# Nanobody variants against the CPB1 domain of PLK4

The target is the cryptic POLO box 1 (CPB1) domain of the serine/threonine-protein kinase PLK4 from Drosophila melanogaster.

Target sequence: EDRISVPPLNTKRLLPTRYKTKNAIMSILRNGEVVLEFLKFRPTYNEDRINDICRISDDGQRIIIYQPDPGRGLPVREQPPDLQIPSGDCVYNYDNLPSKHWKKYIYGARFVGLVKSK

Starting nanobody, numbered sequentially rather than by an antibody scheme: QLQLQESGPGLVKPSETLSLTCTVSGGSISSGGSLWGWIRQPPGKGLEWIGDIDYNGATDYNPSLENRVTISVDTSKNQFSLKLSSVTAADTAVYYCARIRFYDLGDDPFDVRGQGTLVTVSS

The predicted pose of the binder on its target:
Amino acid sequence: EDRISVPPLNTKRLLPTRYKTKNAIMSILRNGEVVLEFLKFRPTYNEDRINDICRISDDGQRIIIYQPDPGRGLPVREQPPDLQIPSGDCVYNYDNLPSKHWKKYIYGARFVGLVKSK
Amino acid sequence: QLQLQESGPGLVKPSETLSLTCTVSGGSISSGGSLWGWIRQPPGKGLEWIGDIDYNGATDYNPSLENRVTISVDTSKNQFSLKLSSVTAADTAVYYCARIRFYDLGDDPFDVRGQGTLVTVSS
């Protein structure tokens, strides 16, 4: 299916924030990065755990997507987990982000839009 | 089940205002948790996000269109609308209204869309 084009996000003039929804925790960091912690309910732990992390630069151009602990996920904390990049295969630019990850970018872009509208 | 339906004129003259309404049934705009948006597809081109609105009336617009676009919501009628002013032939497209939701990573963020309505700008 055709992906929906959205402009690159930017966090210019936005204050740091952290917003939890049912499916994700979305943060704007002090340095302007957007961090999306995508949650998945894990019956073994009887709780939602961080399954995927998507980090987007403040100008929306550089994207890092990875699973921090495949199979288990990470527990939710007050701050996003520290960045740890296992390889360069998880680093993308806005112009070459694979279709399978485009939904994650849209979530980030629409989150920034929500923050701007306040 | 949640359904969205676009309505409005299919033919608009250049320099006039394109005006569309999306009627939501099987669900409620006022329940929150979603954004309500407009996307379009010009002939032979890809889909383009125009903008969206939440149930409180807070908007976000594509910067390429923001000086010409207004999105509004009427929760009492369970409707939201698009106005695009000063149209040209470049605004000819199929226009879709959509729900944008942040439920699950695997879901399409524009998970429910209307059938689309062609709007032709013709001099």

Every structure and effect on binding described here is computed, not measured.

## 1. Tyrosine in place of Asp108

Tyrosine in place of the nanobody's Asp108, in CDR3, appears to impair predicted binding severely relative to the starting sequence, the initial reference. The aspartate only grazes target Lys103, yet the variant cannot be placed reliably on the target. A bulky ring may be hard to accommodate here, and the mutation is not kept.

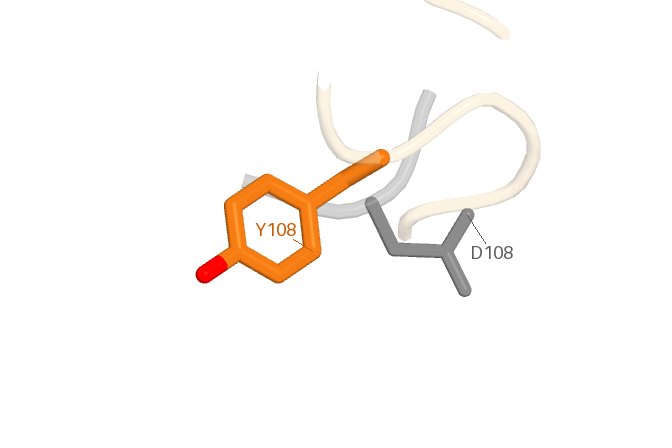
Tyrosine (orange) in place of Asp108 (gray), with the old binder overlaid on the new pose and no target residue (otherwise blue) close enough to draw. Each close-up shows one of several predicted models, with close polar atoms joined by dashes; the text counts only contacts that most of the models share.

## 2. Threonine in place of Asp60

With threonine in place of Asp60, in CDR2, predicted binding is weaker than that of the reference. The aspartate forms a salt bridge with target Arg110 and rests against target Gly113, whereas the variant's binding mode is uncertain. A neutral, branched side chain may suit this basic helix poorly, and Asp60 stays.

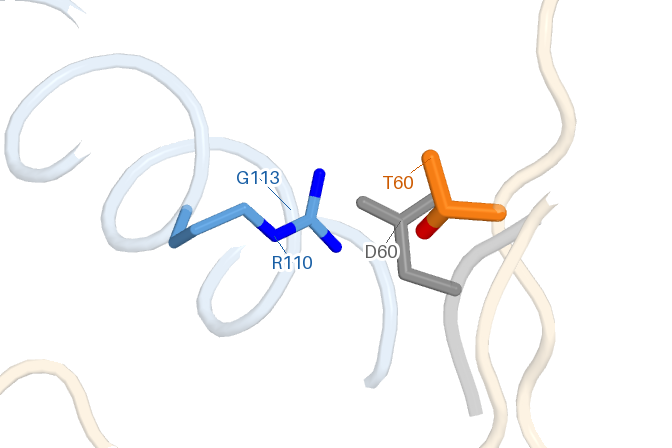
Threonine in place of Asp60, with target Arg110 and Gly113.

## 3. Tyrosine in place of Phe102, methionine in place of Phe110

As far as predicted binding goes, tyrosine in place of Phe102 with methionine in place of Phe110 is highly detrimental. In the reference CDR3, Phe102 lies against target Tyr107, Arg110 and Leu114, and Phe110 against target Ile4 and Ile106. No dependable complex emerges, perhaps because hydrophobic packing is disturbed, although neither mutation can be singled out. Both are dropped.

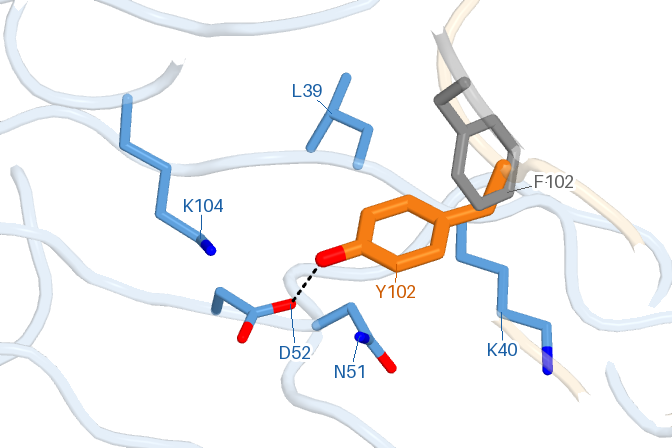
Tyrosine in place of Phe102, with the old binder overlaid on the new pose beside target Leu39, Lys40, Asn51, Asp52 and Lys104.

## 4. Serine in place of Ala58

The predicted change in binding for serine in place of Ala58, in CDR2, is an increase. Alanine scarcely reaches target Ser117, while serine settles against it, suggesting that a slightly larger side chain fills a gap at the end of the helix. This design becomes the reference.

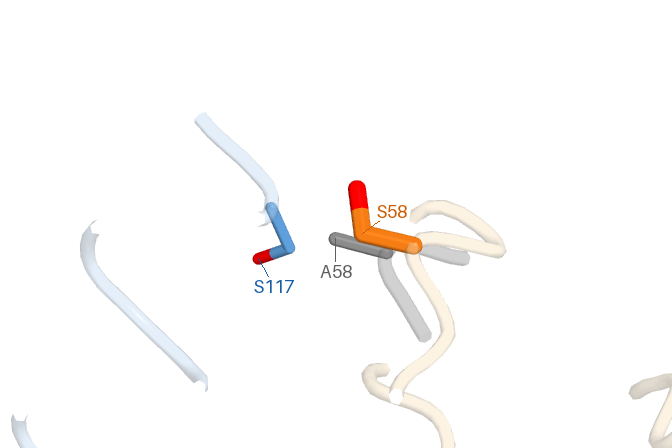
Serine in place of Ala58, with target Ser117.

## 5. Glutamate in place of Tyr103

Glutamate in place of Tyr103, in CDR3, appears to improve predicted binding greatly. Tyrosine only brushes target Lys22 and Asn23, whereas glutamate makes a backbone-to-backbone hydrogen bond with Lys22. Binder Leu35 gains packing against target Arg110 and Leu114, and binder Asp54 a hydrogen bond to target Ser117, while CDR3 gives up contacts with target Tyr107 and Phe38. An acidic residue beside this lysine-bearing loop may help CDR3 seat differently. The design, which retains Ser58, is the new reference.

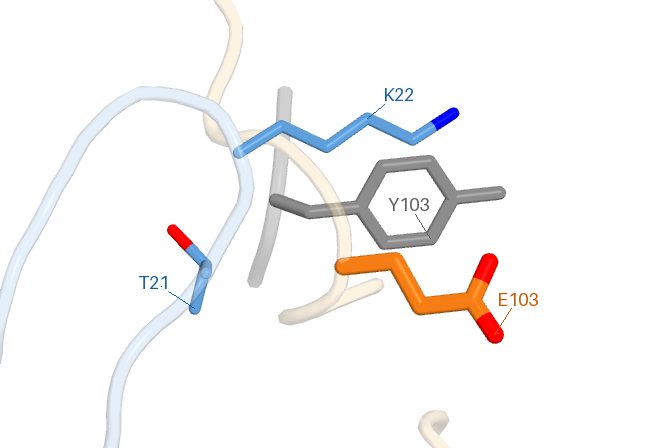
Glutamate in place of Tyr103, with target Thr21 and Lys22.

## 6. Asparagine in place of Gly33

The design assessed here has asparagine in place of Gly33, in CDR1, and its predicted binding is on par with the reference. Glycine has no lasting contact, while asparagine hydrogen-bonds to target Tyr19. That bond may merely replace bonds to water, and Gly33 is retained.

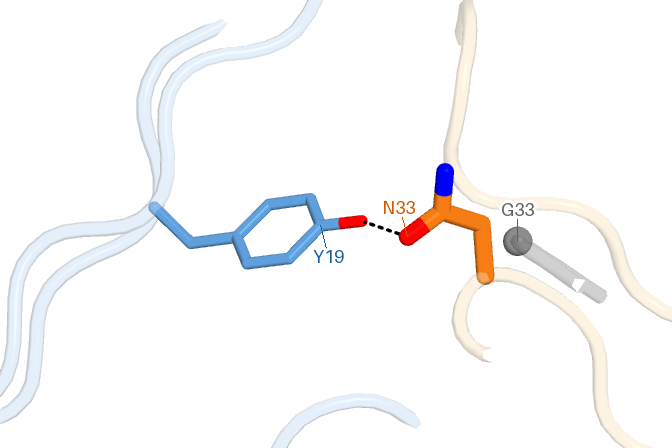
Asparagine in place of Gly33, with target Tyr19.

## 7. Serine in place of Gly32, asparagine in place of Gly33

For predicted binding, serine in place of Gly32 with asparagine in place of Gly33 is neutral. Neither CDR1 glycine steadily engages the target. Asn33 again bonds to target Tyr19, and Ser32 skims target Leu114 and Lys118. Losses elsewhere, including a hydrogen bond from binder Ser58 to target Ser117, may offset the gains. The reference stands.

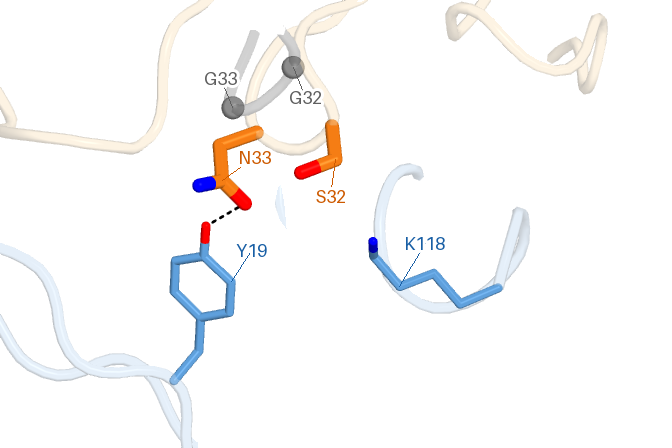
Serine and asparagine in place of Gly32 and Gly33, with target Tyr19 and Lys118.

## 8. Glutamate in place of Asp60

Essentially no change in binding is predicted for glutamate in place of Asp60. The longer CDR2 side chain exchanges the salt bridge with target Arg110 for packing against target Gly113 and Lys116. Given the result with threonine, negative charge may matter more here than that particular bridge. Asp60 remains.

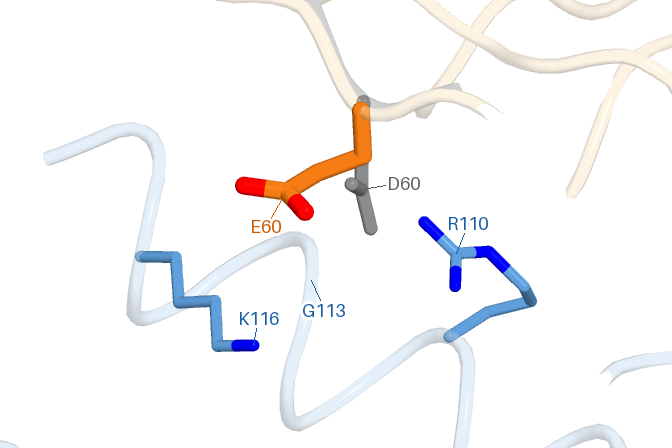
Glutamate in place of Asp60, with target Arg110, Gly113 and Lys116.

## 9. Isoleucine in place of Phe102 and Leu105

Isoleucine in place of both Phe102 and Leu105, in CDR3, appears to impair modelled binding. Phe102 spans target Met26, Arg110, Phe111 and Leu114, of which isoleucine keeps only Arg110. Residue 105 still contacts target Asn23 and Tyr107 but loses Ala24. Reduced hydrophobic coverage is a plausible cause, though the two effects cannot be separated, and neither mutation is kept.

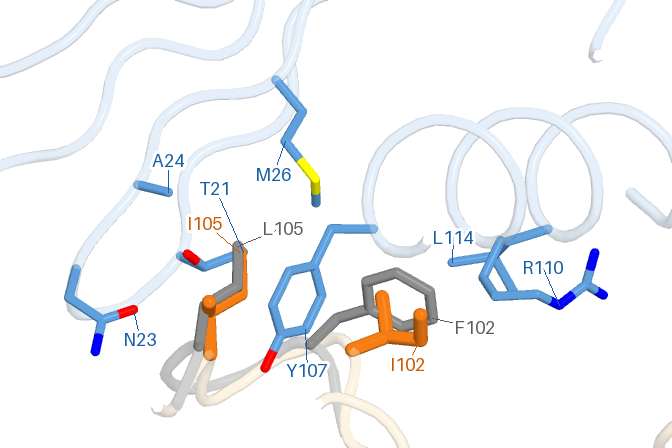
Isoleucine in place of Phe102 and Leu105, with target residues including Ala24, Met26, Tyr107, Arg110 and Leu114.

## 10. Valine in place of Ser58

With valine in place of Ser58, computed binding is about equal to that of the reference. The CDR2 residue loses its hydrogen bond to the backbone of target Ser117 but still sits against that residue, so fit probably counts for more than the hydroxyl. Ser58 is carried forward.

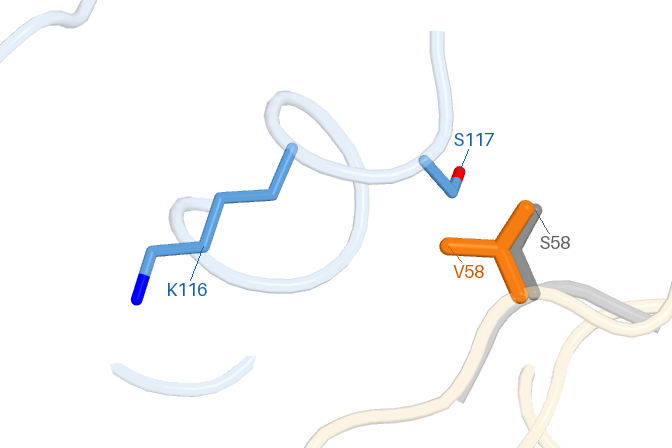
Valine in place of Ser58, with target Lys116 and Ser117.

## 11. Glutamine in place of Asp60, valine in place of Pro109

As far as predicted binding goes, glutamine in place of Asp60 with valine in place of Pro109 is strongly detrimental. Gln60 trades the salt bridge with target Arg110 for a hydrogen bond to the backbone of target Gly113. In CDR3, Pro109 nestles against target Lys103, Ile106 and Tyr107, whereas valine only grazes target Glu1 as the nanobody shifts. Either loss could contribute, and the reference is unchanged.

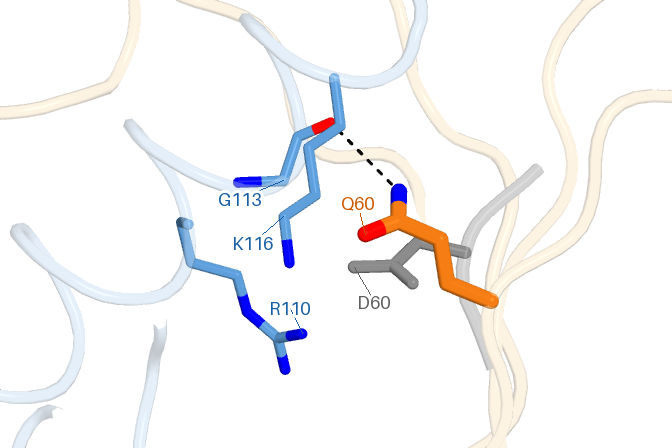
Glutamine in place of Asp60, with target Arg110, Gly113 and Lys116.

## 12. Serine in place of Asp54, methionine in place of Asp108

The computed change in binding for serine in place of Asp54 with methionine in place of Asp108 is a slight increase. In CDR2, residues 54 and 58 lose their hydrogen bonds to target Ser117, while Asn56 gains one. In CDR3, where aspartate hardly reaches target Tyr107, Met108 bonds to it through the backbone and lies against target Lys103. The gain cannot be assigned to either mutation, and both enter the reference.

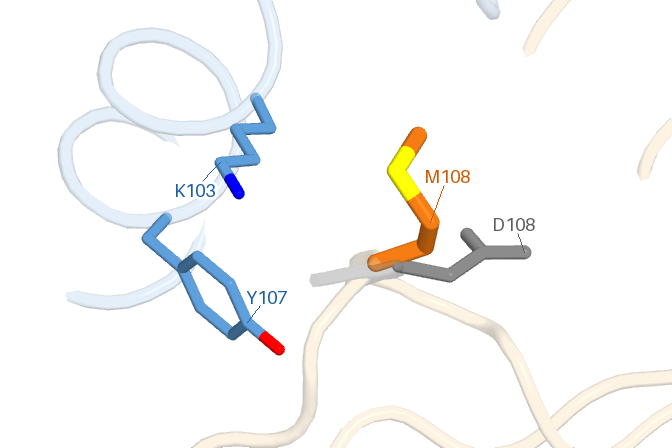
Methionine in place of Asp108, with target Lys103 and Tyr107.

## 13. Leucine in place of Ser58

Leucine in place of Ser58 appears to weaken predicted binding sharply. Serine fits against target Ser117, but the leucine variant has no well-defined placement. Since alanine, serine and valine are all accommodated, leucine probably exceeds the space at this CDR2 position. Ser58 stays.

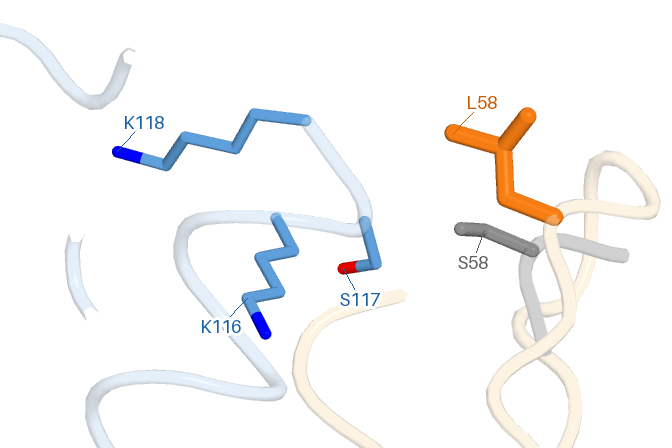
Leucine in place of Ser58, with target Lys116, Ser117 and Lys118.

## 14. Valine in place of Met108

This design carries valine in place of Met108, and its expected binding is comparable to that of the reference. Methionine's contacts with target Lys103 and Tyr107 dwindle to a light touch on Tyr107. New salt bridges, from binder Asp104 to target Lys22 and from binder Asp107 to target Lys103, may compensate. Met108 is retained.

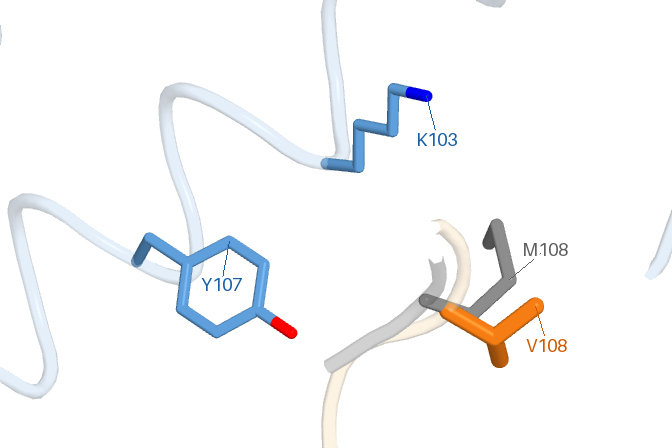
Valine in place of Met108, with target Lys103 and Tyr107.

## 15. Aspartate in place of Met108

In terms of predicted binding, restoring aspartate in place of Met108 is neutral. Aspartate also forfeits methionine's contacts and only skims target Tyr107, while binder Asp107 again pairs with target Lys103. Methionine stays in the reference, but seems dispensable when Ser54 is present.

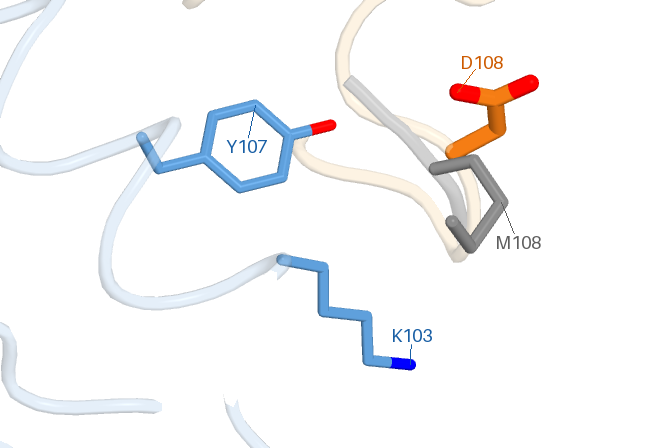
Aspartate in place of Met108, with target Lys103 and Tyr107.

## 16. Valine in place of Pro109

The predicted change in binding for valine in place of Pro109 is a large decrease. Proline's packing against target Lys103, Ile106 and Tyr107 gives way to an unreliable complex. Its ring probably both fits the helix and constrains CDR3, and its loss could suffice to explain design 11. Pro109 remains.

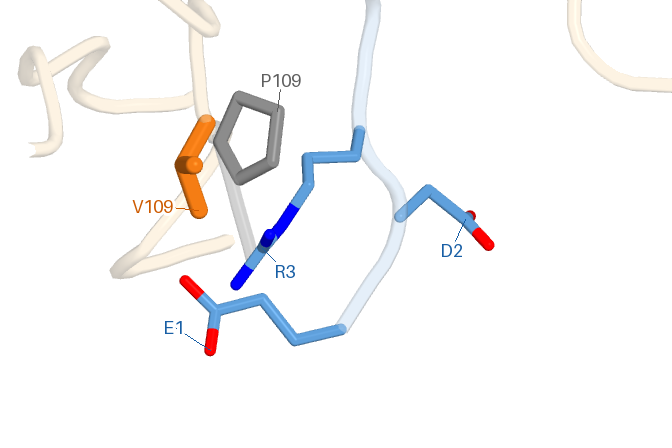
Valine in place of Pro109, with the old binder overlaid on the new pose near target Glu1, Asp2 and Arg3.

## 17. Glutamine in place of Leu105, glutamate in place of Met108

Glutamine in place of Leu105 with glutamate in place of Met108 appears to impair computed binding greatly. Gln105 makes a backbone hydrogen bond to target Tyr107, but lacks leucine's packing against target Ala24 and Tyr107 and its bond to Asn23. Glu108 replaces methionine's contacts with a salt bridge to target Lys103. Lost hydrophobic contact may outweigh the new charge pair, although neither mutation is tested alone. Both are discarded.

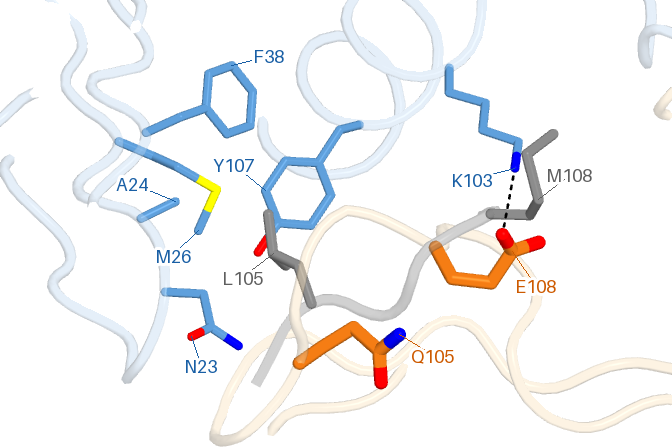
Glutamine and glutamate in place of Leu105 and Met108, with target residues including Asn23, Ala24, Lys103 and Tyr107.

## 18. Valine in place of Leu35, phenylalanine in place of Pro109

With valine in place of Leu35 and phenylalanine in place of Pro109, predicted binding is far weaker than that of the reference. Leu35, in CDR1, covers target Arg110 and Leu114, and Pro109 meets the same helix around Ile106. The variant finds no trustworthy binding mode. This is consistent with a need for proline, but the share of Val35 is unknown, and the reference holds.

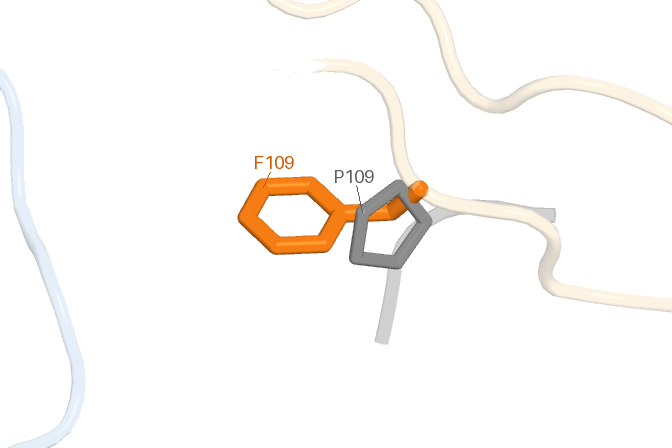
Phenylalanine in place of Pro109, with the old binder overlaid on the new pose and no target residue near enough to draw.

## The final design and what the target favors

Design 12 ranks highest, with predicted binding far stronger than that of the starting nanobody. It carries Ser54, Ser58, Glu103 and Met108.

Final sequence: QLQLQESGPGLVKPSETLSLTCTVSGGSISSGGSLWGWIRQPPGKGLEWIGDISYNGSTDYNPSLENRVTISVDTSKNQFSLKLSSVTAADTAVYYCARIRFEDLGDMPFDVRGQGTLVTVSS

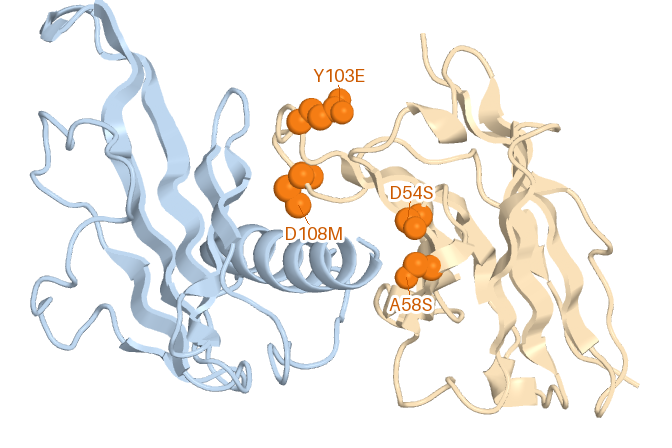
The final complex, with the target pale blue, the binder pale orange and side chains that differ from the start as orange spheres.

The predictions favor a binder that covers the target helix from Lys103 to Ser117 with hydrophobic side chains, here Leu35, Ile100, Phe102, Leu105, Pro109 and Phe110. The case for proline is the most direct, since the others are mutated only in pairs or not at all. Framework Leu47 and Trp49 hold the target's N-terminal loop through packing and backbone hydrogen bonds to its Ser5.

Around this core, the predictions favor glutamate over tyrosine at binder position 103, beside target Lys22, an acidic residue at 60, near target Arg110 and Lys116, and serine or valine at 58, against target Ser117. Position 108 accepts methionine, valine or aspartate, and an added hydrogen bond from position 33 brings no evident benefit. They disfavor tyrosine at 108, leucine at 58, threonine at 60, replacement of Pro109, and paired mutations that erode the hydrophobic face of CDR3.